Mutations in a minibinder against a Streptomyces phasin domain-containing protein

Target sequence, possibly one domain of the protein: MSVIDKSTSRDAALQEAFSAEVDALYAQSACGEANAALQCALELRSFLAVAEEHLERVHNIAEADCQMGELSSDDLHRHDQWIEAAEANCDLYGSALDELLLTMPPPSHPNVPRAGPRPKVTATAPPAPPGPRAGAVQARRP

Starting binder, 65 residues: PLIELFRLLVKPFKRFIKRIISLLKARPSNGENSSKLARILSRVLKKARKQFDEFFDEFFEDLEE

A model of the two together, with the target as the first chain:
Amino acid sequence: MSVIDKSTSRDAALQEAFSAEVDALYAQSACGEANAALQCALELRSFLAVAEEHLERVHNIAEADCQMGELSSDDLHRHDQWIEAAEANCDLYGSALDELLLTMPPPSHPNVPRAGPRPKVTATAPPAPPGPRAGAVQARRP
Amino acid sequence: PLIELFRLLVKPFKRFIKRIISLLKARPSNGENSSKLARILSRVLKKARKQFDEFFDEFFEDLEE
């Protein structure tokens, strides 16, 4: 089963951001029609799919150890460490994909510099109105 | 169980870091979204390296006993 056929926790958000099904998005990338943001999003989605499957496998390994015999406190702690590491991988890929989707398409507010002492009045600076240029997909043609 | 854990966690994590570095090298040629993408990927790479260091410290402590 390929990564395209696997489900991830971010598939709904990805499909909403790019207005297409996951399989259609991978097809666009294979045809060379994907922009850099979509290509990066699909790479992150592919790693997320593998990471979420691996989290399930880590749980299954811990379950199998439990069935093979009695577990000590040290064994349970070690299983917790394995699960925590697998969850951290899922969070890494998932949060990166979340940030990409919030920042790139469709952006309604720019990233603010991390200048701590400068509170930005973002509530009084309304986002740029949704313009037809947002539909012109990277409007950059040489 | 250690070999299996290495296959499940460490190898894919190393592949991810390599892919992020490759994406950073490939991106700068085209467009206004290039700097936003570079910021996201650089932040992800920084988090990935920190997470990798913490993960290995715990494993090496367990292995050395």

The site is a largely helical, nonpolar surface. Binder helix 1 runs past target I61, W82, H54, F47 and E43, while helix 2 returns along target C40, E99, A96, N89 and A85. All structures and binding effects described here are model predictions, not experimental findings. Each candidate is compared with its parent, the best design up to that point.

(1) E4K, L37F and A48L together rank worse than the parent. Originally, binder E4 rests against target I61, L37 against target A36, C40 and M104, and A48 grazes target L92. The candidate cannot be placed reliably, so its contacts offer no explanation.

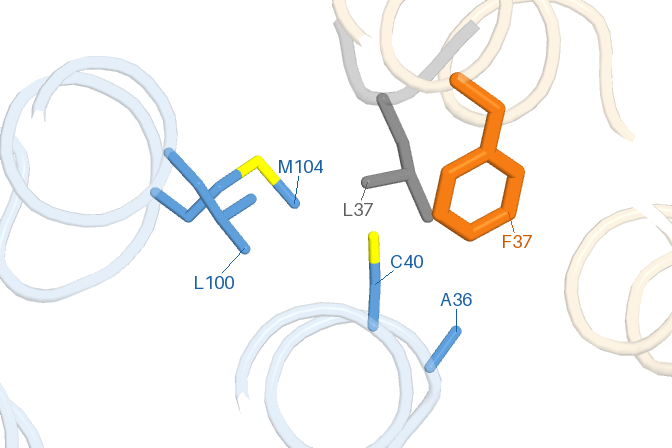
L37F overlaid on the parent's pose near target A36, C40, L100 and M104, with the old side chain gray, the new one orange and target residues blue. Only one of the repeated predictions is pictured each time, with dashes for its possible hydrogen bonds; only those that persist from model to model count as bonds in the text.

(2) P12L is expected to enhance affinity. The proline contacts target H54, whereas leucine reaches target F47, V50, A51 and Y93. Binder L2 also gains target V58, I61 and H79, although binder L5 leaves W82 and L8 leaves H54. Leucine probably fills a nonpolar patch while restoring the backbone NH that proline denies to helix 1. This candidate becomes the parent.

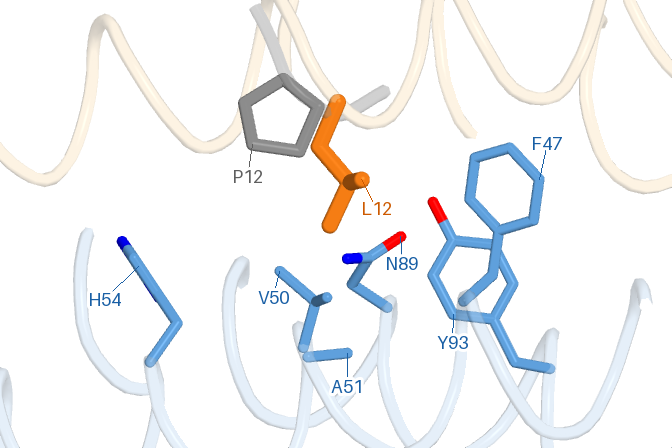
P12L with target F47, V50, A51, H54, N89 and Y93.

(3) The candidate with R15W, I40Y and F59M scores below the parent. It adopts a different pose, in which position 15 loses target F47 and position 40 loses target E99, L100, T103 and M104. Binder M59 finds target V58 and W82, apparently without compensating. The larger aromatics may fit the original arrangement poorly, but neither is tested alone.

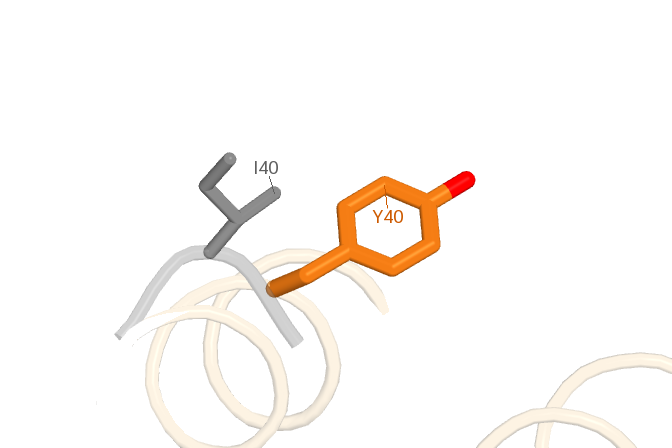
I40Y, with the old binder overlaid on the new pose and no target residue near enough to draw.

(4) F6L, N33S and F55W leave the ranking essentially unchanged. Leucine keeps the contact with target W82, and serine loosens that with target M104. Position 55 stays on target A85 while trading E84 and A88 for N89, and binder D62 gains a salt bridge to target R78. Positions 6 and 55 appear not to require phenylalanine. The parent is retained.

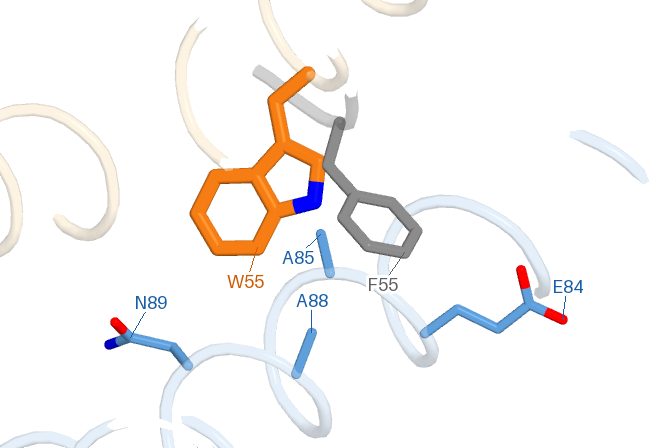
F55W with target E84, A85, A88 and N89.

(5) With L2K, R19Y and L41Y, the design is a far poorer predicted binder. In the parent, L2 nestles among target V58, I61, A62, H79 and W82, R19 pairs with target E43, and L41 brushes target C40. No dependable pose emerges for the candidate. A charge in the greasy pocket around position 2 is a plausible cause, though either tyrosine could contribute.

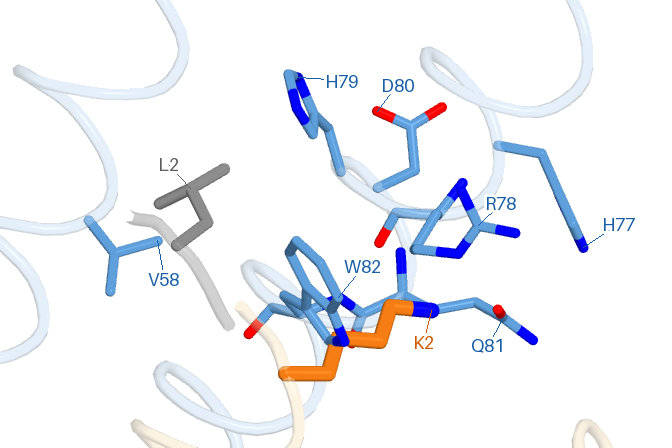
L2K overlaid on the parent's pose, near target V58, H79 and W82.

(6) L2M, F6H and F13N are jointly predicted to be advantageous. Methionine keeps the leucine's target partners, consistent with a pocket that suits flexible nonpolar chains, and histidine still lies against target W82. Position 13 exchanges nonpolar contact with target L92 for a hydrogen bond to target N89. That bond may help, but its share of the gain is unknown. All three mutations are carried forward.

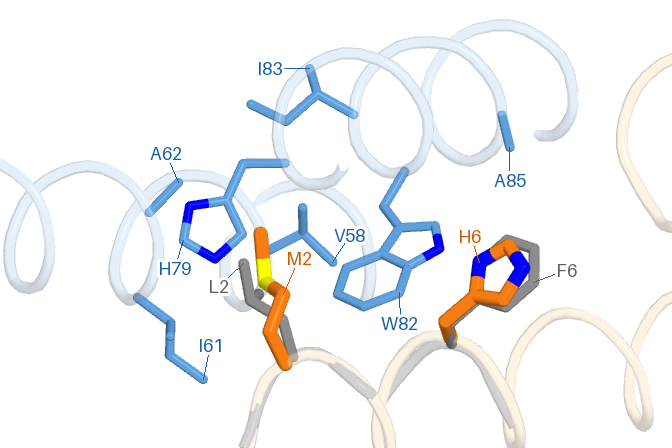
L2M and F6H with target V58, I61, A62, H79, W82, I83 and A85.

(7) K47R, Q51V and D62A are expected to reduce affinity. Binder Q51 lies against target A88 and L92 and hydrogen-bonds to target N89; the shorter, nonpolar valine only skims A88 and N89. Binder R47 adds a salt bridge to target E99, and position 62 has no persistent partner before or after. Losing the glutamine's reach and amide may outweigh the new ion pair.

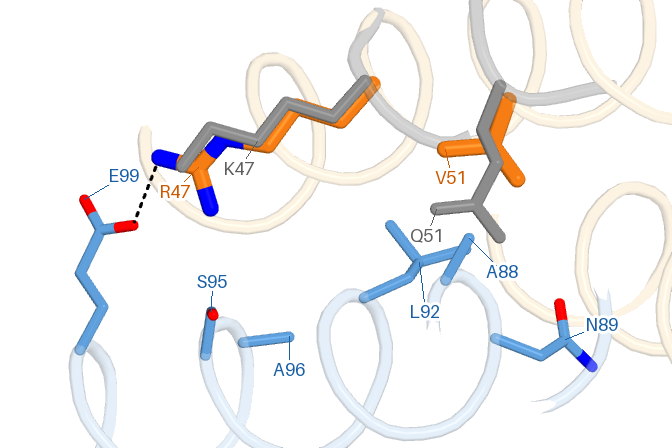
Q51V and K47R with target A88, N89, L92, S95, A96 and E99.

(8) Combining L5G, N13E and A48V gives a design that scores far below the parent. Binder L5 covers target H54, R57, V58 and I61, with a backbone hydrogen bond to H54, whereas glycine retains just a faint contact with H54. Binder E13 still bonds to target N89, and V48 sits closer against target L92. Glycine may destabilize helix 1, or the new charge at position 13 may be costly.

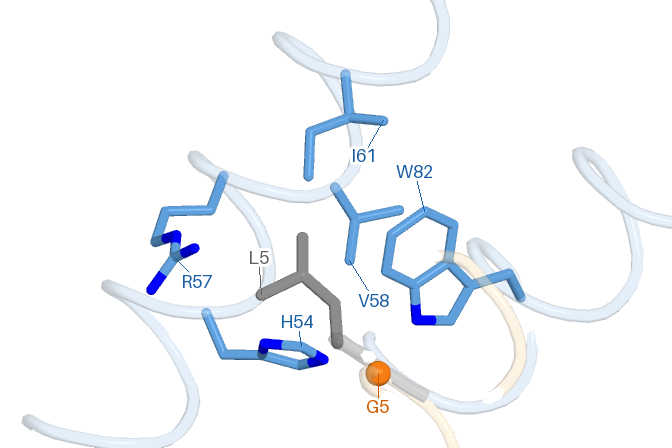
L5G with target H54, R57, V58, I61 and W82.

(9) R19F alone ranks worse. Phenylalanine keeps contact with target E43 and F47 and adds L44, but cannot form the salt bridge to E43. Elsewhere, binder M2, L37 and I40 lose target H79, C40 and L100, respectively. These scattered losses suggest that the bulky ring disturbs the seating of both helices, so the missing charge need not be the cause.

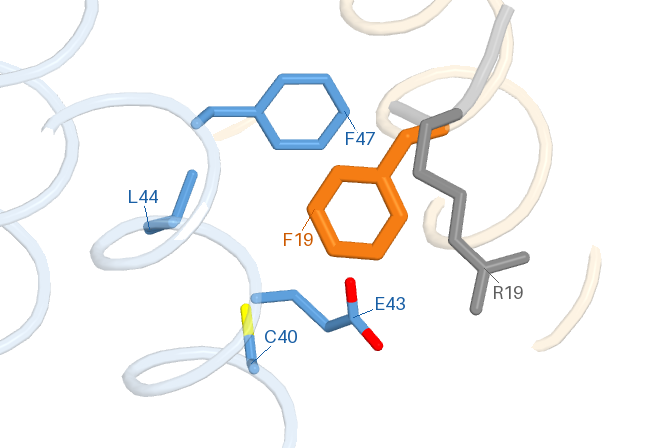
R19F with target C40, E43, L44 and F47.

(10) L37W is predicted to be damaging. Leucine contacts target A36 and C40; tryptophan keeps A36, gives up C40 and spreads onto A37, L100 and M104. Binder L41 picks up C40, but binder L23 loses it and R19 loses its close fit against target E43. The large ring may wedge this end of helix 1 away from the target.

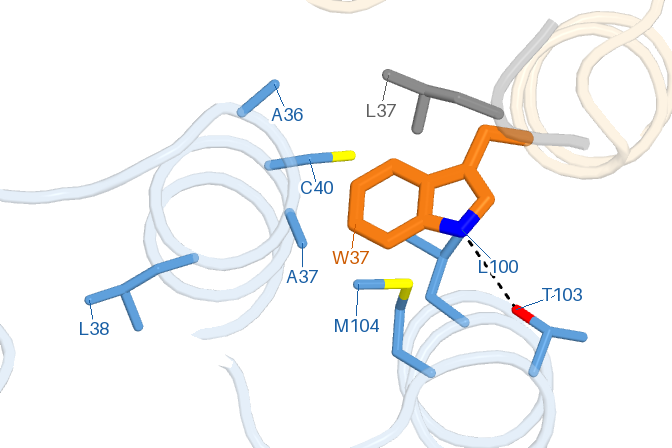
L37W with target A36, A37, L38, C40, L100, T103 and M104.

(11) The P1S, R27L and E58L candidate scores above the parent. None of the original residues holds a lasting target contact. Now S1 and L27 lightly meet target I61 and A36, respectively, and L58 settles against target Q81 and W82. Binder N13 also gains a hydrogen bond to target Y93. Nonpolar cover for W82 is an attractive explanation, although E58L is not isolated. This design is the new parent.

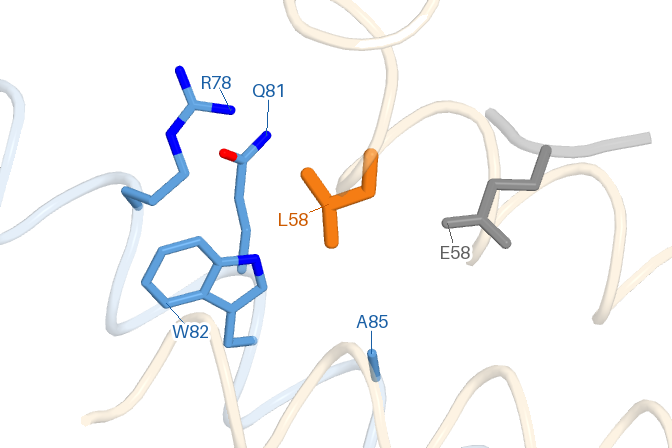
E58L with target R78, Q81, W82 and A85, the old binder overlaid on the new pose.

(12) L5A, R19A and F55M are predicted to be tolerated, with no clear gain. Binder A5 keeps only the backbone hydrogen bond to target H54. A19 remains against target E43 and F47 without a salt bridge, and M55 preserves contact with target A85 and N89. The ion pair thus seems dispensable here, which supports bulk as the problem with R19F. The parent stays.

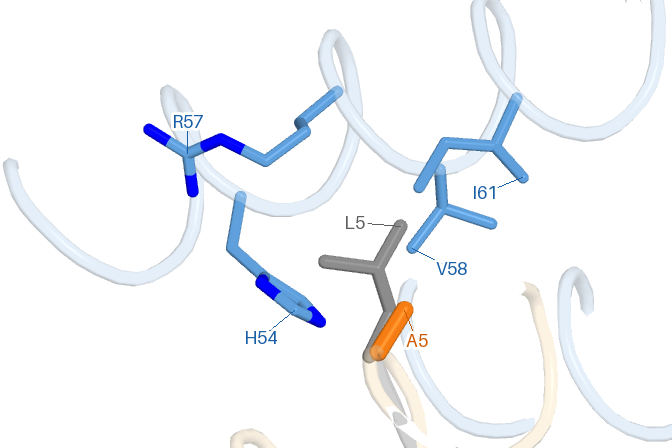
L5A with target H54, R57, V58 and I61.

(13) L5A by itself scores level with the parent and is not adopted. The leucine's contacts with target H54, R57, V58 and I61 again disappear while the backbone bond survives, and binder D62 pairs with target R78. Since helix-favoring alanine suffices, lost side-chain contact is unlikely to explain candidate 8 on its own.

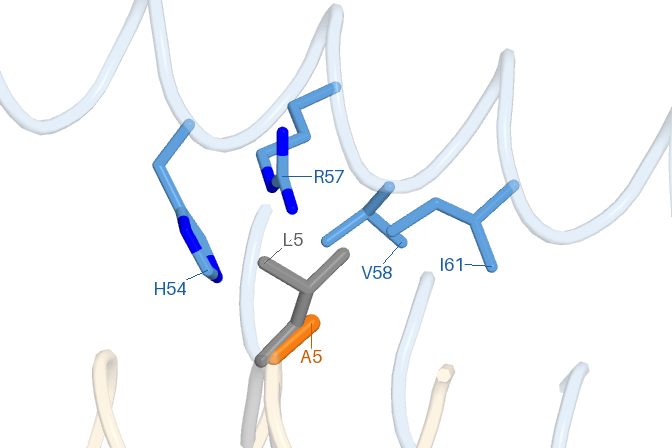
L5A as a single mutation, with target H54, R57, V58 and I61.

(14) I3E makes no appreciable difference to predicted affinity. Both side chains touch target W82. Position 3 probably lies at the rim, where a carboxylate can remain solvated. Isoleucine is kept.

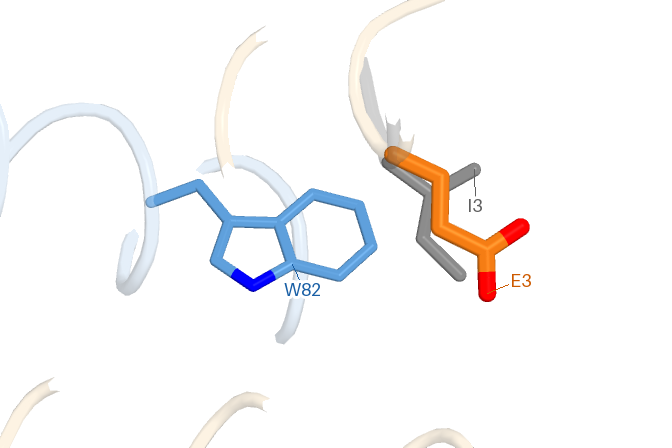
I3E with target W82.

(15) Introducing L9V, F16G and P28E is expected to reduce affinity sharply. Binder L9 spans target H54, A85, A86 and N89, but valine reaches only H54. Binder F16 lies among target L44, F47 and Y93, while glycine scarcely meets F47. Position 28 loses a slight contact with target A36. The pose shifts, and the hydrogen bonds from binder L5 and N13 vanish. Shrinking two central side chains probably hollows out the interface, and glycine may also weaken the helix.

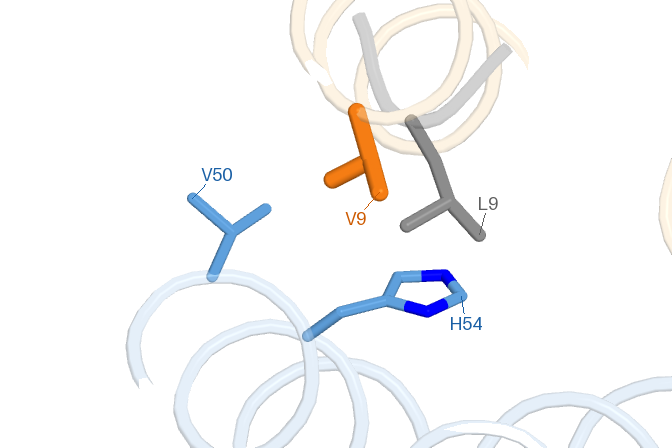
L9V with target V50 and H54, the old binder overlaid on the new pose.

(16) R15E, Q51V and F55K yield a poorer predicted binder. E15 still touches target F47, but V51 again forfeits the hydrogen bond to target N89. K55 leaves target A85 and N89 for A88 and a salt bridge to E84, while binder L58 loses target W82. As in candidate 7, a new ion pair fails to rescue a design lacking Q51, though no single mutation can be blamed.

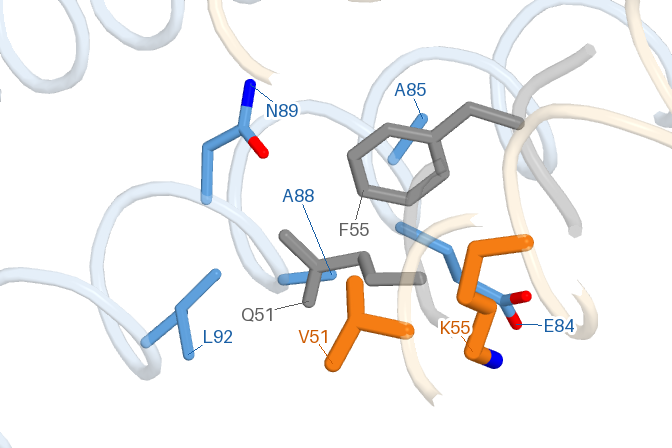
F55K and Q51V with target E84, A85, A88, N89 and L92.

(17) N13L, L37I and E65Q rank better than the parent and are kept. Position 13 gives up its hydrogen bonds and only brushes target N89, L92 and Y93. Position 37 keeps target A36 and A37 but releases L100, and the previously free position 65 grazes target R78. Binder F16 gains target L92, I40 gains L100, and Q51 adds a hydrogen bond to the backbone of target A88. These neighboring adjustments may matter, since the mutated residues' own contacts do not explain the gain.

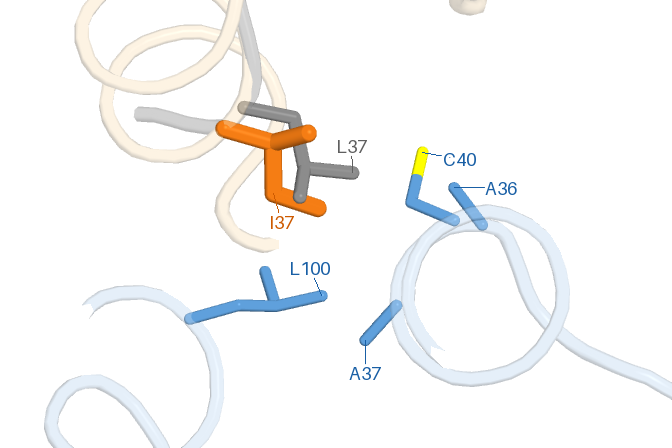
L37I with target A36, A37, C40 and L100.

Candidate 17 is the best design overall. It ranks far better than the starting binder and has a confidently predicted interface.

Final sequence: SMIELHRLLVKLLKRFIKRIISLLKALPSNGENSSKIARILSRVLKKARKQFDEFFDLFFEDLEQ

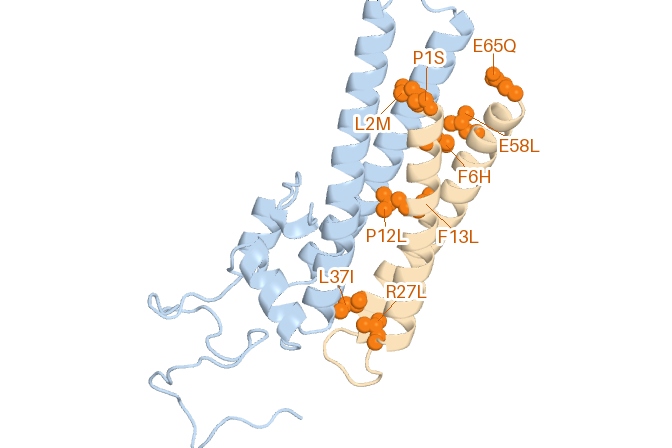
The final complex, with the target pale blue, the binder pale orange and side chains differing from the start as orange spheres.

The predictions favor a continuous nonpolar face on binder helix 1: methionine or leucine at position 2 near target V58, I61 and W82, leucine at 9 between target H54 and A85, and leucine at 12 and phenylalanine at 16 against target F47 and Y93. P12L is the only improvement isolated as a single mutation. On helix 2, they favor medium aliphatic residues at 37 and 40, near target A36 and L100, glutamine at 51 to hydrogen-bond with target N89, and nonpolar residues at 55 and 58, over target A85 and W82. Binder positions 3, 5 and 6 allow some variety, and hydrogen bonding at 13 appears optional.

The predictions disfavor proline at 12, phenylalanine at 19 and tryptophan at 37. Less certainly, because these changes come in combinations, they argue against glycine in helix 1, lysine at 2 and valine at 51. Added salt bridges do not reliably raise predicted affinity; a well-fitted nonpolar surface appears to matter more.